Scientist: The target's only tryptophan sits at the site our nanobody is modelled against, on a blue (type 1) copper domain-containing protein from Kordiimonadales.

The target sequence is: MMTTLSRSALLRLAALLTLGAPAWAADHVVSQQGRRFHPSEIAIKAGDTVTISNDDEFLHHVYIKGEGMEYDSGGQPIGTSLTIPFPAKGVFEVRCDIHPKMRLTVTVE

The starting nanobody is: QVQLQESGGGLVQPGGSLRLSCAASGSISSFNVVGWYRQDPGKGRELVALINDGGITAYAGSVKGRFTISRDNAKNTVYLEMSSLKPEDTAVYYCNAILRIGVGRTGSFWGQGTQVTVSS

Computed backbone of the complex, before any changes:
């Protein structure tokens, strides 16, 4: 079993080959379409990623503010995606400041 | 195999500047997200800055306006320009690369870290 080959890996660190194994995480896809997030609520594990696509024909924005964290994509162009890691537990509201009713709730457990 | 190596850390006085570099052994243009995290003793790793494969950047609120992330795909290097440094910026800084793999999965690759100390 390869886990023993990489016995130098520490629990707090991901990634290893000579130094540590790569950490695998789920990637949760969310679409911005029709001025809404699809889905608008997700539950993920700490260390997972969320990939947010702009599937509308106009500019969007990904904004997150919380304790010890602020994430501001600026204008997100048409047809682009932004992958955002969530390393810490908590409840995060993602919004688009261009379209104030757009809300995505990310619960990180 | 992806290997990341940070450099550019050190001791600096408050108000000073540093440039961190993260050299990758593979092509960084293949990663969906590259970025910087930092860790205080006894705490988890905190996001500092990200840059995606389309050049969109994101910053932690505590560093916005003071730090700038960039990437140079030709040199396989990600940079963090740090200015107006404060004692609160003291931490080990880690480079991170994220690659979407398979259906609904990402892989995360980390460097070994470089120490930044802001102190008089």
């Amino acid at each position: 079993m390869m886990t023993t080959l990489s016995r130098s890996a520490l629990l707090r660190l991901a990634a290893l080959l000579t130094l540590g194994a790569p950490a695998w995480a789920a990637d949760h896809v969310v679409s911005q379409q029709g001025r809404r997030f699809h889905p608008s609520e997700i539950a993920i594990k700490a260390g997972d990623t969320v990939t947010i696509s702009n599937d509308d024909e106009f500019l969007h924005h990904v904004y997150i503010k919380g304790e010890g964290m602020e994430y501001d994509s600026g204008g997100q162009p048409i047809g682009t995606s932004l992958t955002i890691p969530f390393p810490a537990k908590g409840v995060f509201e993602v919004r688009c400041d261009i379209h104030p009713k757009m809300r995505l709730t990310v619960t990180v457990e | 195999q992806v290997q990341l190596q940070e450099s550019g850390g050190g001791l600096v006085q408050p108000g000073g500047s540093l440039r961190l570099s993260c050299a990758a052994s593979g092509s960084i243009s293949s990663f969906n997200v590259v970025g910087w995290y930092r860790q205080d003793p006894g705490k988890g790793r905190e996001l500092v800055a990200l840059i995606n494969d389309g050049g969109i950047t994101a910053y932690a609120g505590s560093v916005k306006g003071r730090f700038t992330i960039s990437r140079d795909n030709a040199k396989n290097t990600v940079y963090l320009e740090m200015s107006s440094l404060k004692p609160e910026d003291t931490a080990v800084y880690y480079c991170n690369a994220i690659l979407r793999i398979g259906v609904g999965r990402t892989g995360s690759f980390w460097g070994q870290g470089t120490q930044v100390t802001v102190s008089s």

Numbering each chain sequentially, how do they meet?

Colleague: Every structure and outcome here is a computed prediction, not a measurement. The binder's CDR3 lies against that tryptophan, Trp24, and makes backbone hydrogen bonds with target Ala25 and Asp27. CDR2 and nearby framework residues cover the target strands around Tyr71 and Leu82.

Scientist: Does L50I/R100D improve recognition of the target?

Colleague: No, predicted recognition worsens greatly. In the starting design, binder Leu50 rests on target Pro85, and binder Arg100 forms a salt bridge with target Asp27. The variant has no reliable pose. Aspartate facing aspartate could repel, but the trial doesn't separate the substitutions.

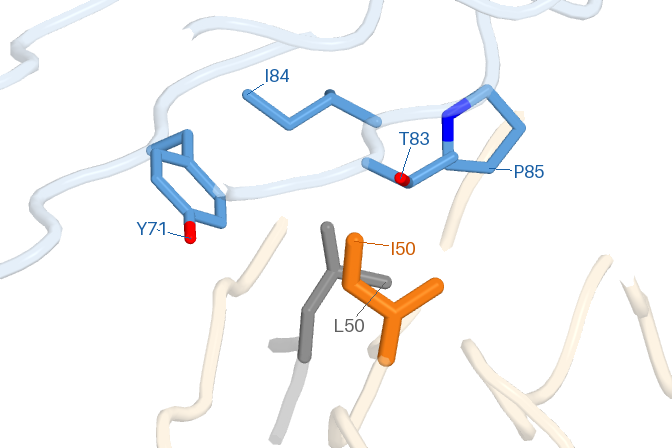
L50I beside target Tyr71, Thr83, Ile84 and Pro85, with the old side chain gray, the new one orange and the target's residues blue. In every panel, a dashed line is a polar contact in that particular model; the text follows the consensus of the predictions, so the two can differ.

Scientist: Is the F109G variant stronger or weaker than the running best?

Colleague: Much weaker, by prediction, so the starting design stays. Binder Phe109 has no consistent target contact, yet the variant cannot be placed with confidence. The contacts don't explain this; glycine might loosen CDR3.

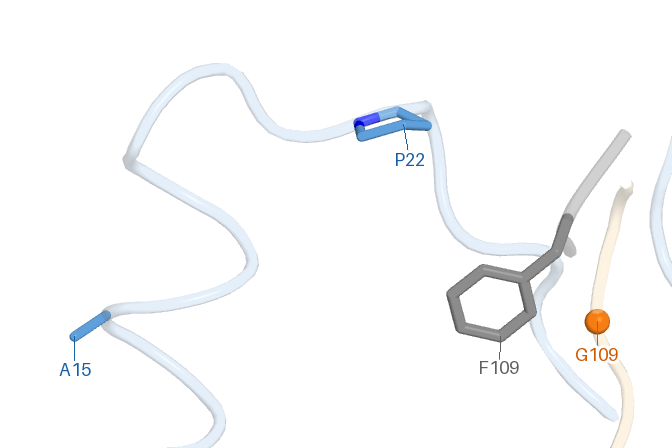
F109G with target Ala15 and Pro22.

Scientist: How would you classify the effect of I56V on affinity?

Colleague: Enhancing, as modelled, and it becomes the running best. In CDR2, Ile56 lies against target Ser73 and Leu82, while the smaller valine only grazes target Pro77, Thr80 and Leu82. Those lighter contacts don't account for the gain.

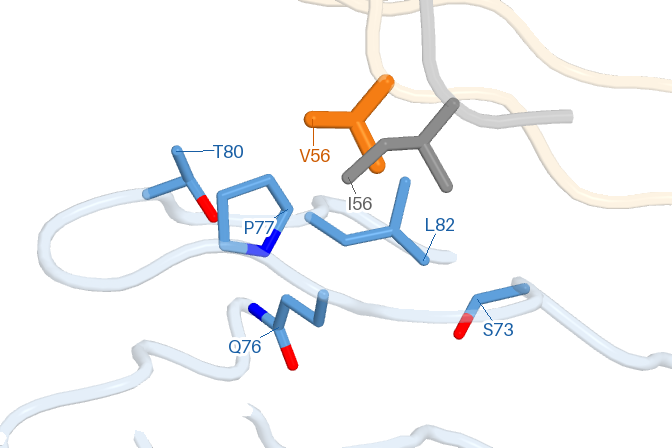
I56V near target Ser73, Pro77, Thr80 and Leu82.

Scientist: Does N52D/T106I help, hurt or do neither?

Colleague: It is predicted to hurt badly. Binder Asn52 hydrogen-bonds to the backbone of target Ser81. Binder Thr106 pairs with the backbone of target Ala25, touches Asp27 and hydrogen-bonds to Thr49. The variant finds no convincing pose, perhaps because of the added charge, the missing hydroxyl or both.

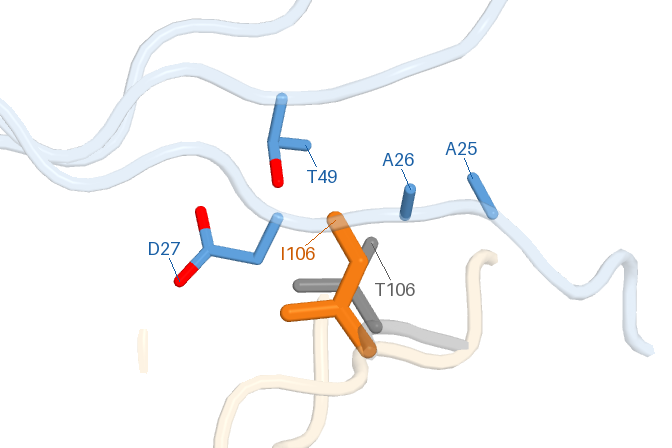
T106I laid onto the earlier design's pose, beside target Ala25, Asp27 and Thr49.

Scientist: Does N52Y/A58L make this a better binder?

Colleague: Yes, a far better one in the predictions, and both CDR2 substitutions carry forward. Binder Tyr52 trades the bond to target Ser81 for one to the Thr83 backbone, and lies against Leu82 and Thr83. Where binder Ala58 meets target Ser73, leucine also reaches Tyr71 and Ile84. Both plausibly bury more nonpolar surface, though neither earns the credit alone. Elsewhere, binder Glu46 and Val56 gain packing with target Met69 and Pro77, while binder Val33 and Leu50 lose theirs with target Thr83 and Ile84.

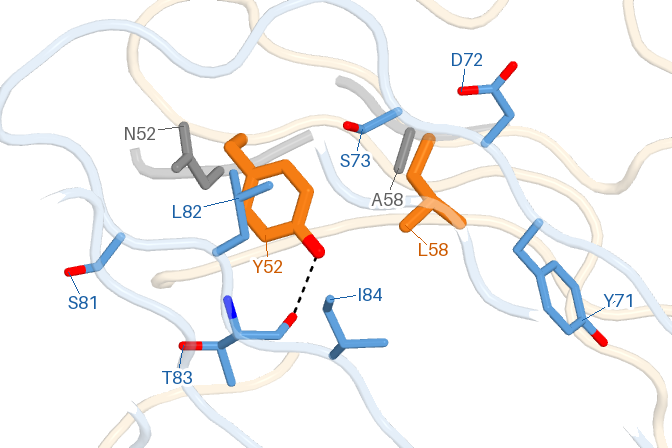
N52Y/A58L with target Tyr71, Ser73, Leu82, Thr83 and Ile84.

Scientist: Does I98D confer improved recognition?

Colleague: No, computed recognition falls sharply. Ile98 in CDR3 sits against target Thr49 and Pro85, and with aspartate no dependable pose emerges. Burying a charge against a proline ring is probably costly.

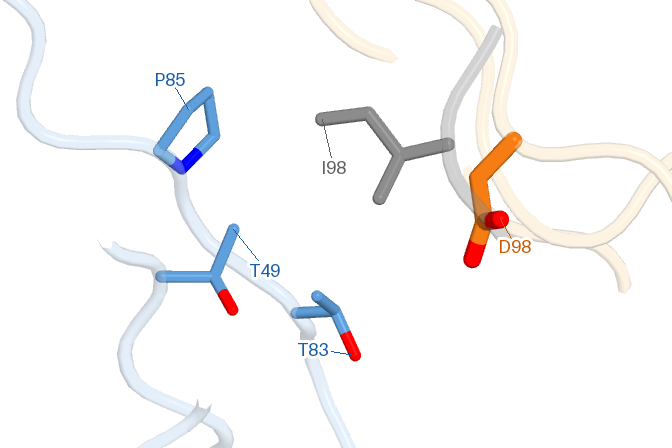
I98D laid onto the earlier design's pose, near target Thr49, Thr83 and Pro85.

Scientist: Is V33I/Y52F a stronger or weaker binder than the running best?

Colleague: Weaker, as predicted. In CDR1, Ile33 meets target Thr83 more fully than valine does. Binder Phe52 keeps the packing with target Leu82 and Thr83 and adds Ile84, but cannot hydrogen-bond to the Thr83 backbone. That missing hydroxyl may matter, though the trial doesn't isolate it.

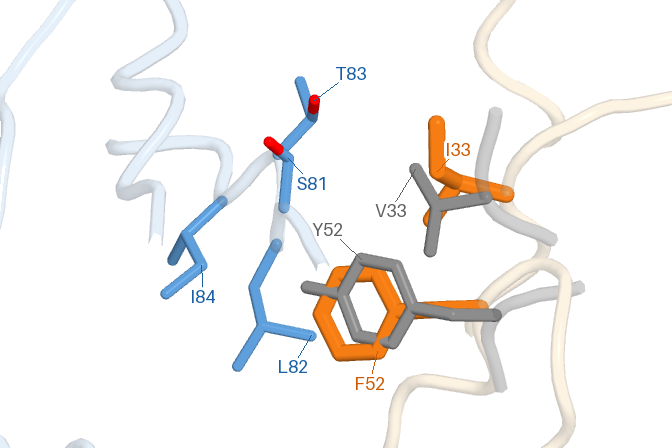
V33I/Y52F beside target Leu82, Thr83 and Ile84.

Scientist: Is G107A/F109D enhancing, neutral or detrimental for affinity?

Colleague: Enhancing, by prediction, and this CDR3 pair joins the running best. Binder Ala107 brushes target Ala23 and Trp24 just as glycine does. Binder Phe109, by now resting on target Pro22, becomes an aspartate with no lasting contact. Farther off, binder Val33 regains packing with target Thr83, binder Leu47 gains a backbone hydrogen bond to target Tyr71, and binder Glu46 leaves target Met69. The local contacts leave the gain unexplained.

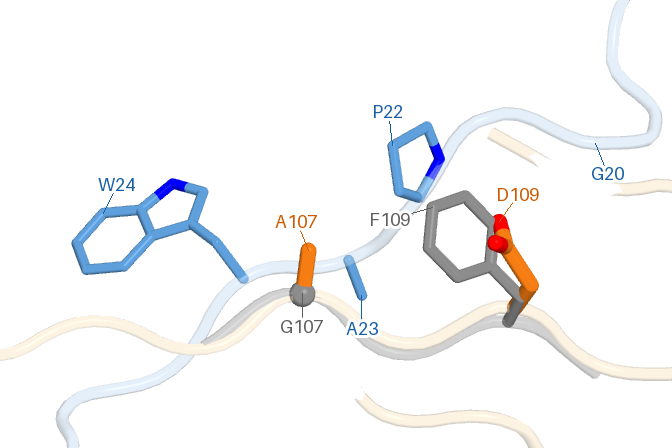
G107A/F109D near target Pro22, Ala23 and Trp24.

Scientist: How do you rate Y52L/T57S?

Colleague: It hurts modelled binding greatly. Binder Leu52 merely skims target Thr83 and Ile84, without tyrosine's packing or hydrogen bond. Binder Ser57 loses threonine's light contact with target Asp72, Ser73 and Gly74, and the binder Leu47 bond to target Tyr71 also goes. Losing the tyrosine seems the likelier cause, but both substitutions could contribute.

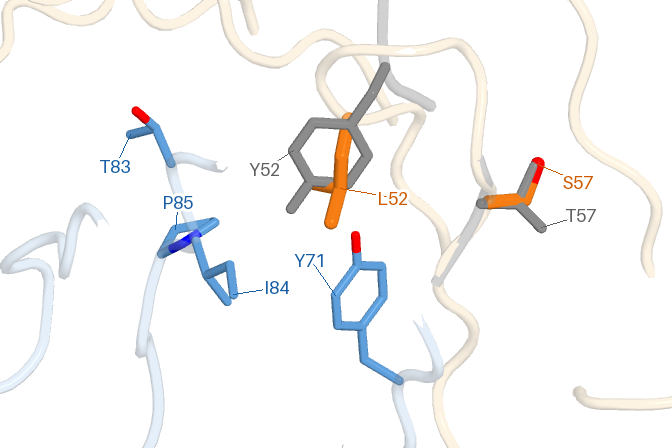
Y52L/T57S with the old binder laid onto the new pose, near target Tyr71, Thr83 and Ile84.

Scientist: Does Y59G/I98T make a better binder?

Colleague: No, it is predicted to be about the same, so the running best stays. Binder Gly59 keeps tyrosine's backbone bond with target Asp72, which needs no side chain. Binder Thr98 retains target Pro85 but loses Thr49. The salt bridge from binder Lys64 to target Asp72 disappears, while gains include a hydrogen bond from binder Tyr37 to the target Pro85 backbone. These changes may cancel.

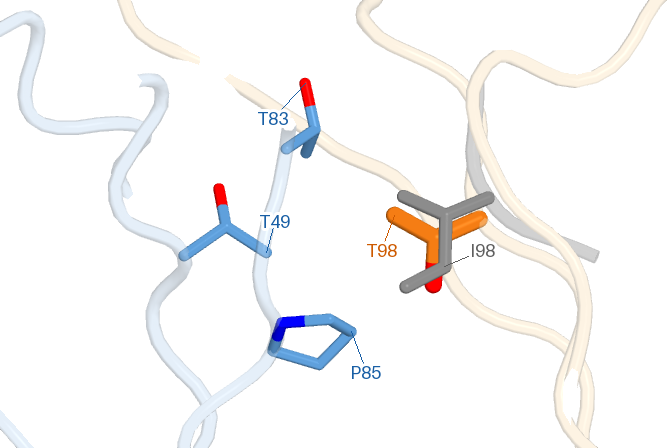
I98T beside target Thr49, Thr83 and Pro85.

Scientist: Does T106A improve recognition?

Colleague: No, predicted recognition worsens. Binder Ala106 preserves the backbone bond with target Ala25, but loses threonine's packing with Asp27 and Thr49 and its hydrogen bond to Thr49. Although binder Arg100 gains contacts with target Asp27 and Thr51, this single substitution suggests that the threonine side chain itself matters.

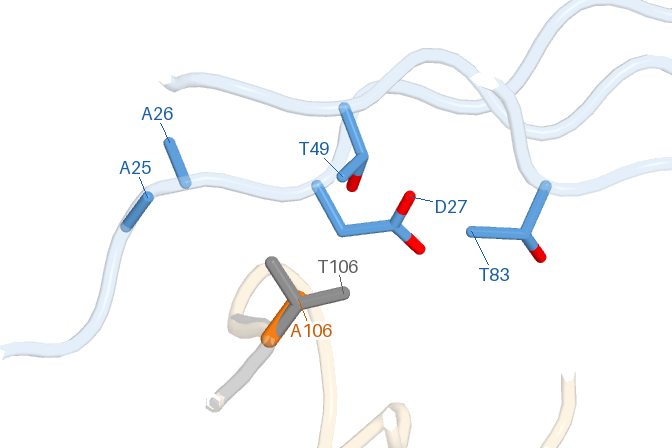
T106A with target Ala25, Asp27 and Thr49.

Scientist: Is L58I stronger or weaker than the running best?

Colleague: Weaker, as computed. Binder Ile58 keeps target Ser73 and Ile84 but exchanges Tyr71 for Asp72, and binder Leu47 loses its bond to that tyrosine. Branching nearer the backbone seems less suited to reaching the aromatic ring.

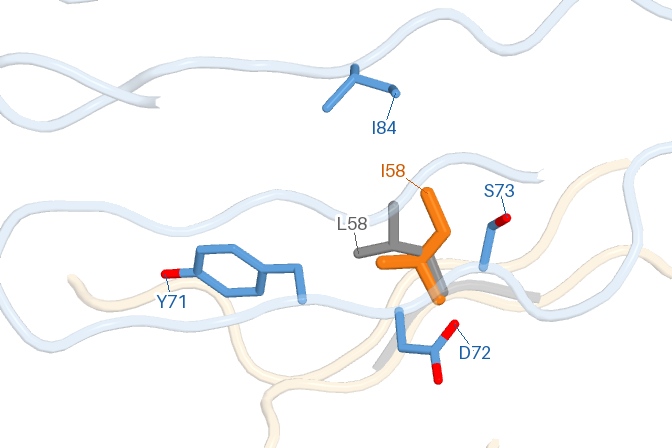
L58I among target Tyr71, Asp72, Ser73 and Ile84.

Scientist: How would you classify L58W?

Colleague: Strongly detrimental to predicted affinity. Leucine fits among target Tyr71, Ser73 and Ile84, whereas the tryptophan variant has no trustworthy placement. Its rings are probably too bulky for that space.

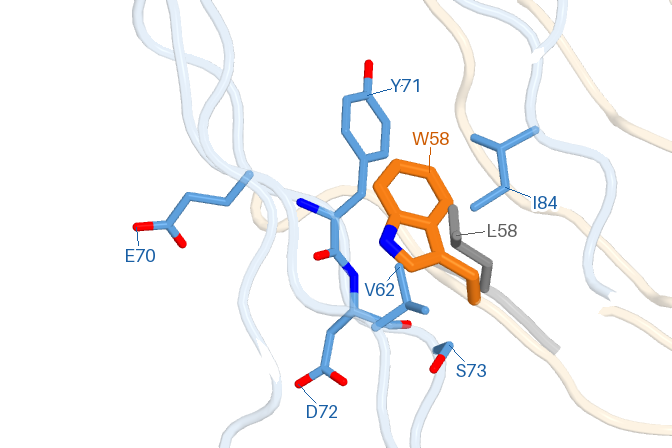
L58W laid onto the earlier design's pose, near target Tyr71, Ser73 and Ile84.

Scientist: Does S108L help, hurt or do neither?

Colleague: It is expected to hurt severely. Ser108 in CDR3 pairs backbone to backbone with target Ala23, and with leucine the pose becomes uncertain. Leucine could make the same bond in principle, so its bulk or nonpolar character may disturb the local arrangement.

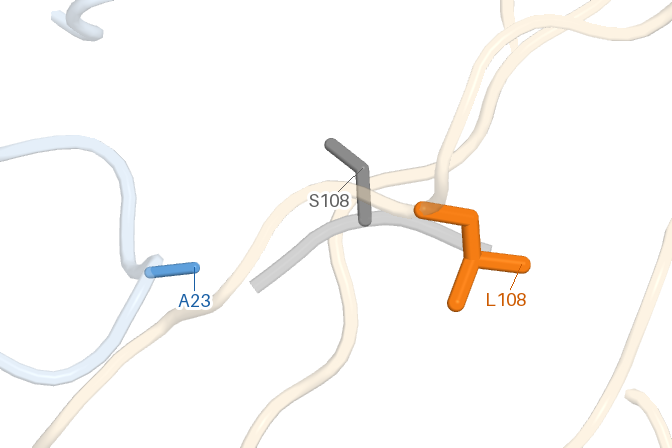
S108L beside target Ala23.

Scientist: Does Y59H/S108V give a better binder?

Colleague: No, a far worse one by prediction. Binder His59 keeps the backbone bond with target Asp72, but binder Val108 loses serine's bond with target Ala23. Contacts from binder Val33, Leu47 and Lys64 also drop away. Given S108L, I suspect the valine, though histidine isn't cleared.

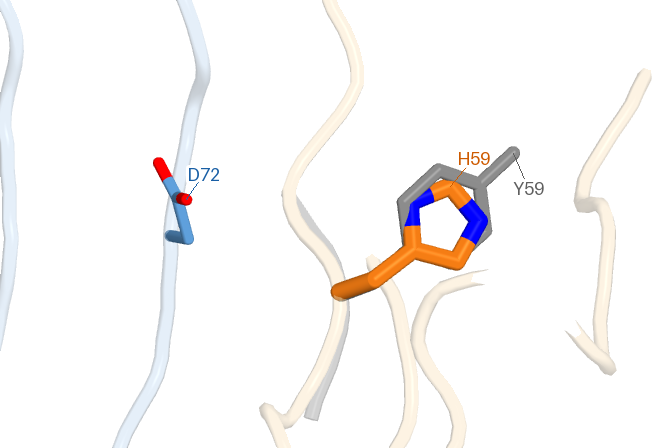
Y59H beside target Asp72.

Scientist: Does Y52L/T106Y confer improved recognition?

Colleague: No, modelled recognition is much poorer, and no clear pose emerges. The substitutions remove the binder's Tyr52 ring from target Leu82 and Thr83, and put a large ring where binder Thr106 bonds to target Thr49. Lost packing and new crowding are both plausible.

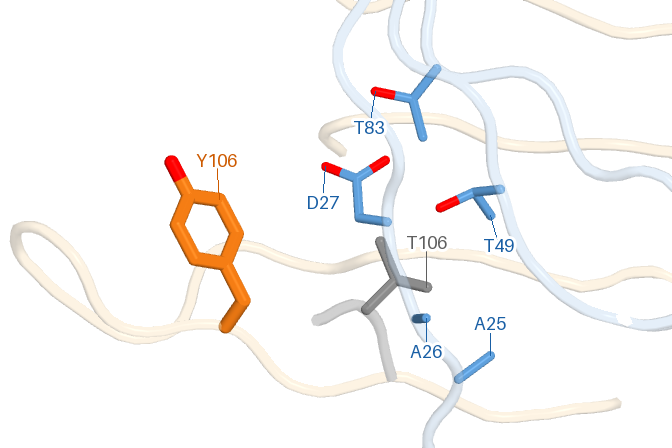
T106Y laid onto the earlier design's pose, beside target Ala25, Asp27 and Thr49.

Scientist: Is Y59E/R105F stronger or weaker than the running best?

Colleague: Far weaker in the predictions. Binder Tyr59 pairs with the backbone of target Asp72, and binder Arg105 lies against target Trp24; the variant cannot be placed reliably. Glutamate might repel that aspartate, or the tryptophan might prefer arginine's flat, positive group. The trial can't distinguish these.

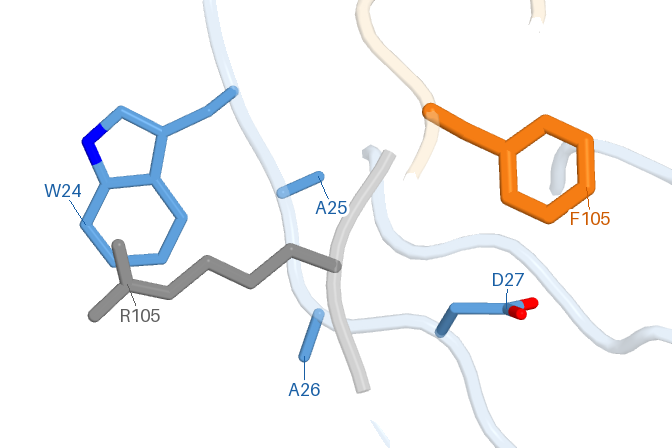
R105F laid onto the earlier design's pose, near target Trp24, Ala25 and Asp27.

Scientist: What is the effect of Y52L/T106W on affinity?

Colleague: Highly detrimental, as computed, with no settled pose. The binder again gives up the side chains that hydrogen-bond to target Thr83 and Thr49. Tryptophan may crowd the pairing with target Ala25, but every variant carrying Y52L fares badly, so the blame can't be assigned.

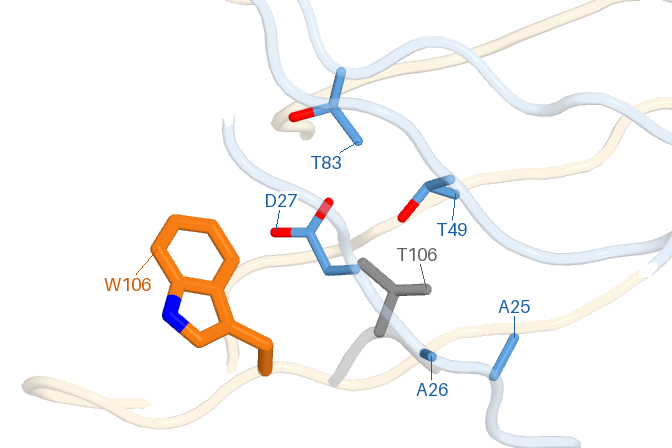
T106W laid onto the earlier design's pose, beside target Ala25, Asp27 and Thr49.

Scientist: How do you rate L58K?

Colleague: It hurts predicted binding greatly. Binder Leu58 nestles against target Tyr71, Ser73 and Ile84, while the lysine variant yields no credible pose. This largely nonpolar patch probably offers too little to offset burying a charge.

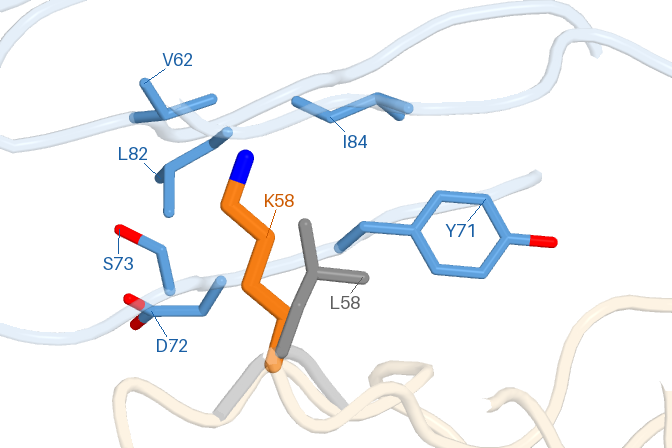
L58K laid onto the earlier design's pose, near target Tyr71, Ser73 and Ile84.

Scientist: Which design is best overall?

Colleague: The one carrying N52Y/I56V/A58L/G107A/F109D. It is predicted to bind far better than the start, with a confidently modelled interface.

Its sequence is: QVQLQESGGGLVQPGGSLRLSCAASGSISSFNVVGWYRQDPGKGRELVALIYDGGVTLYAGSVKGRFTISRDNAKNTVYLEMSSLKPEDTAVYYCNAILRIGVGRTASDWGQGTQVTVSS

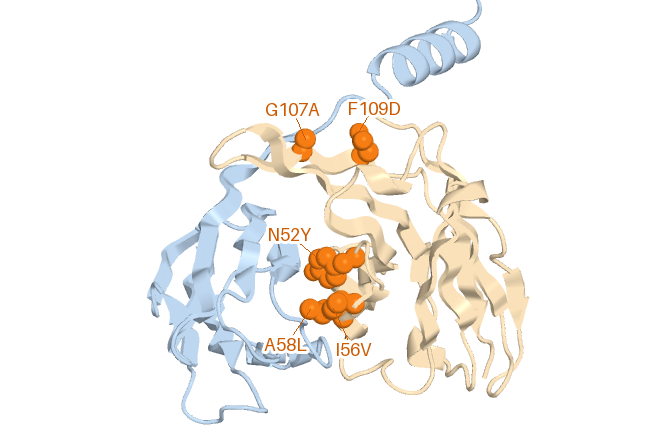
The whole final complex, with the target pale blue, the binder pale orange and the side chains that differ from the start as orange spheres.

Scientist: So what does this target want from a binder?

Colleague: The predictions favor backbone pairing along its strands: binder Gly104, Thr106 and Ser108 with target Asp27, Ala25 and Ala23, and binder Tyr59 and Gly61 with target Asp72 and Glu70. Binder Arg100 and Lys64 add salt bridges to those aspartates, and binder Arg105 covers target Trp24, though none of these charged residues is tested alone.

In CDR2, they favor tyrosine at 52 for packing plus a hydrogen bond, valine at 56, and leucine at 58, where even isoleucine falls short. In CDR3, they favor small hydroxyl-bearing side chains at 106 and 108, and an uncharged one at 98 against target Pro85. Binder Ala107 and Asp109 are favored as a pair.

On the binder, they argue against lysine or tryptophan at 58, aspartate at 98, alanine at 106, leucine at 108 and glycine at 109. From combined substitutions only, they also warn against leucine at 52 and larger side chains at 106.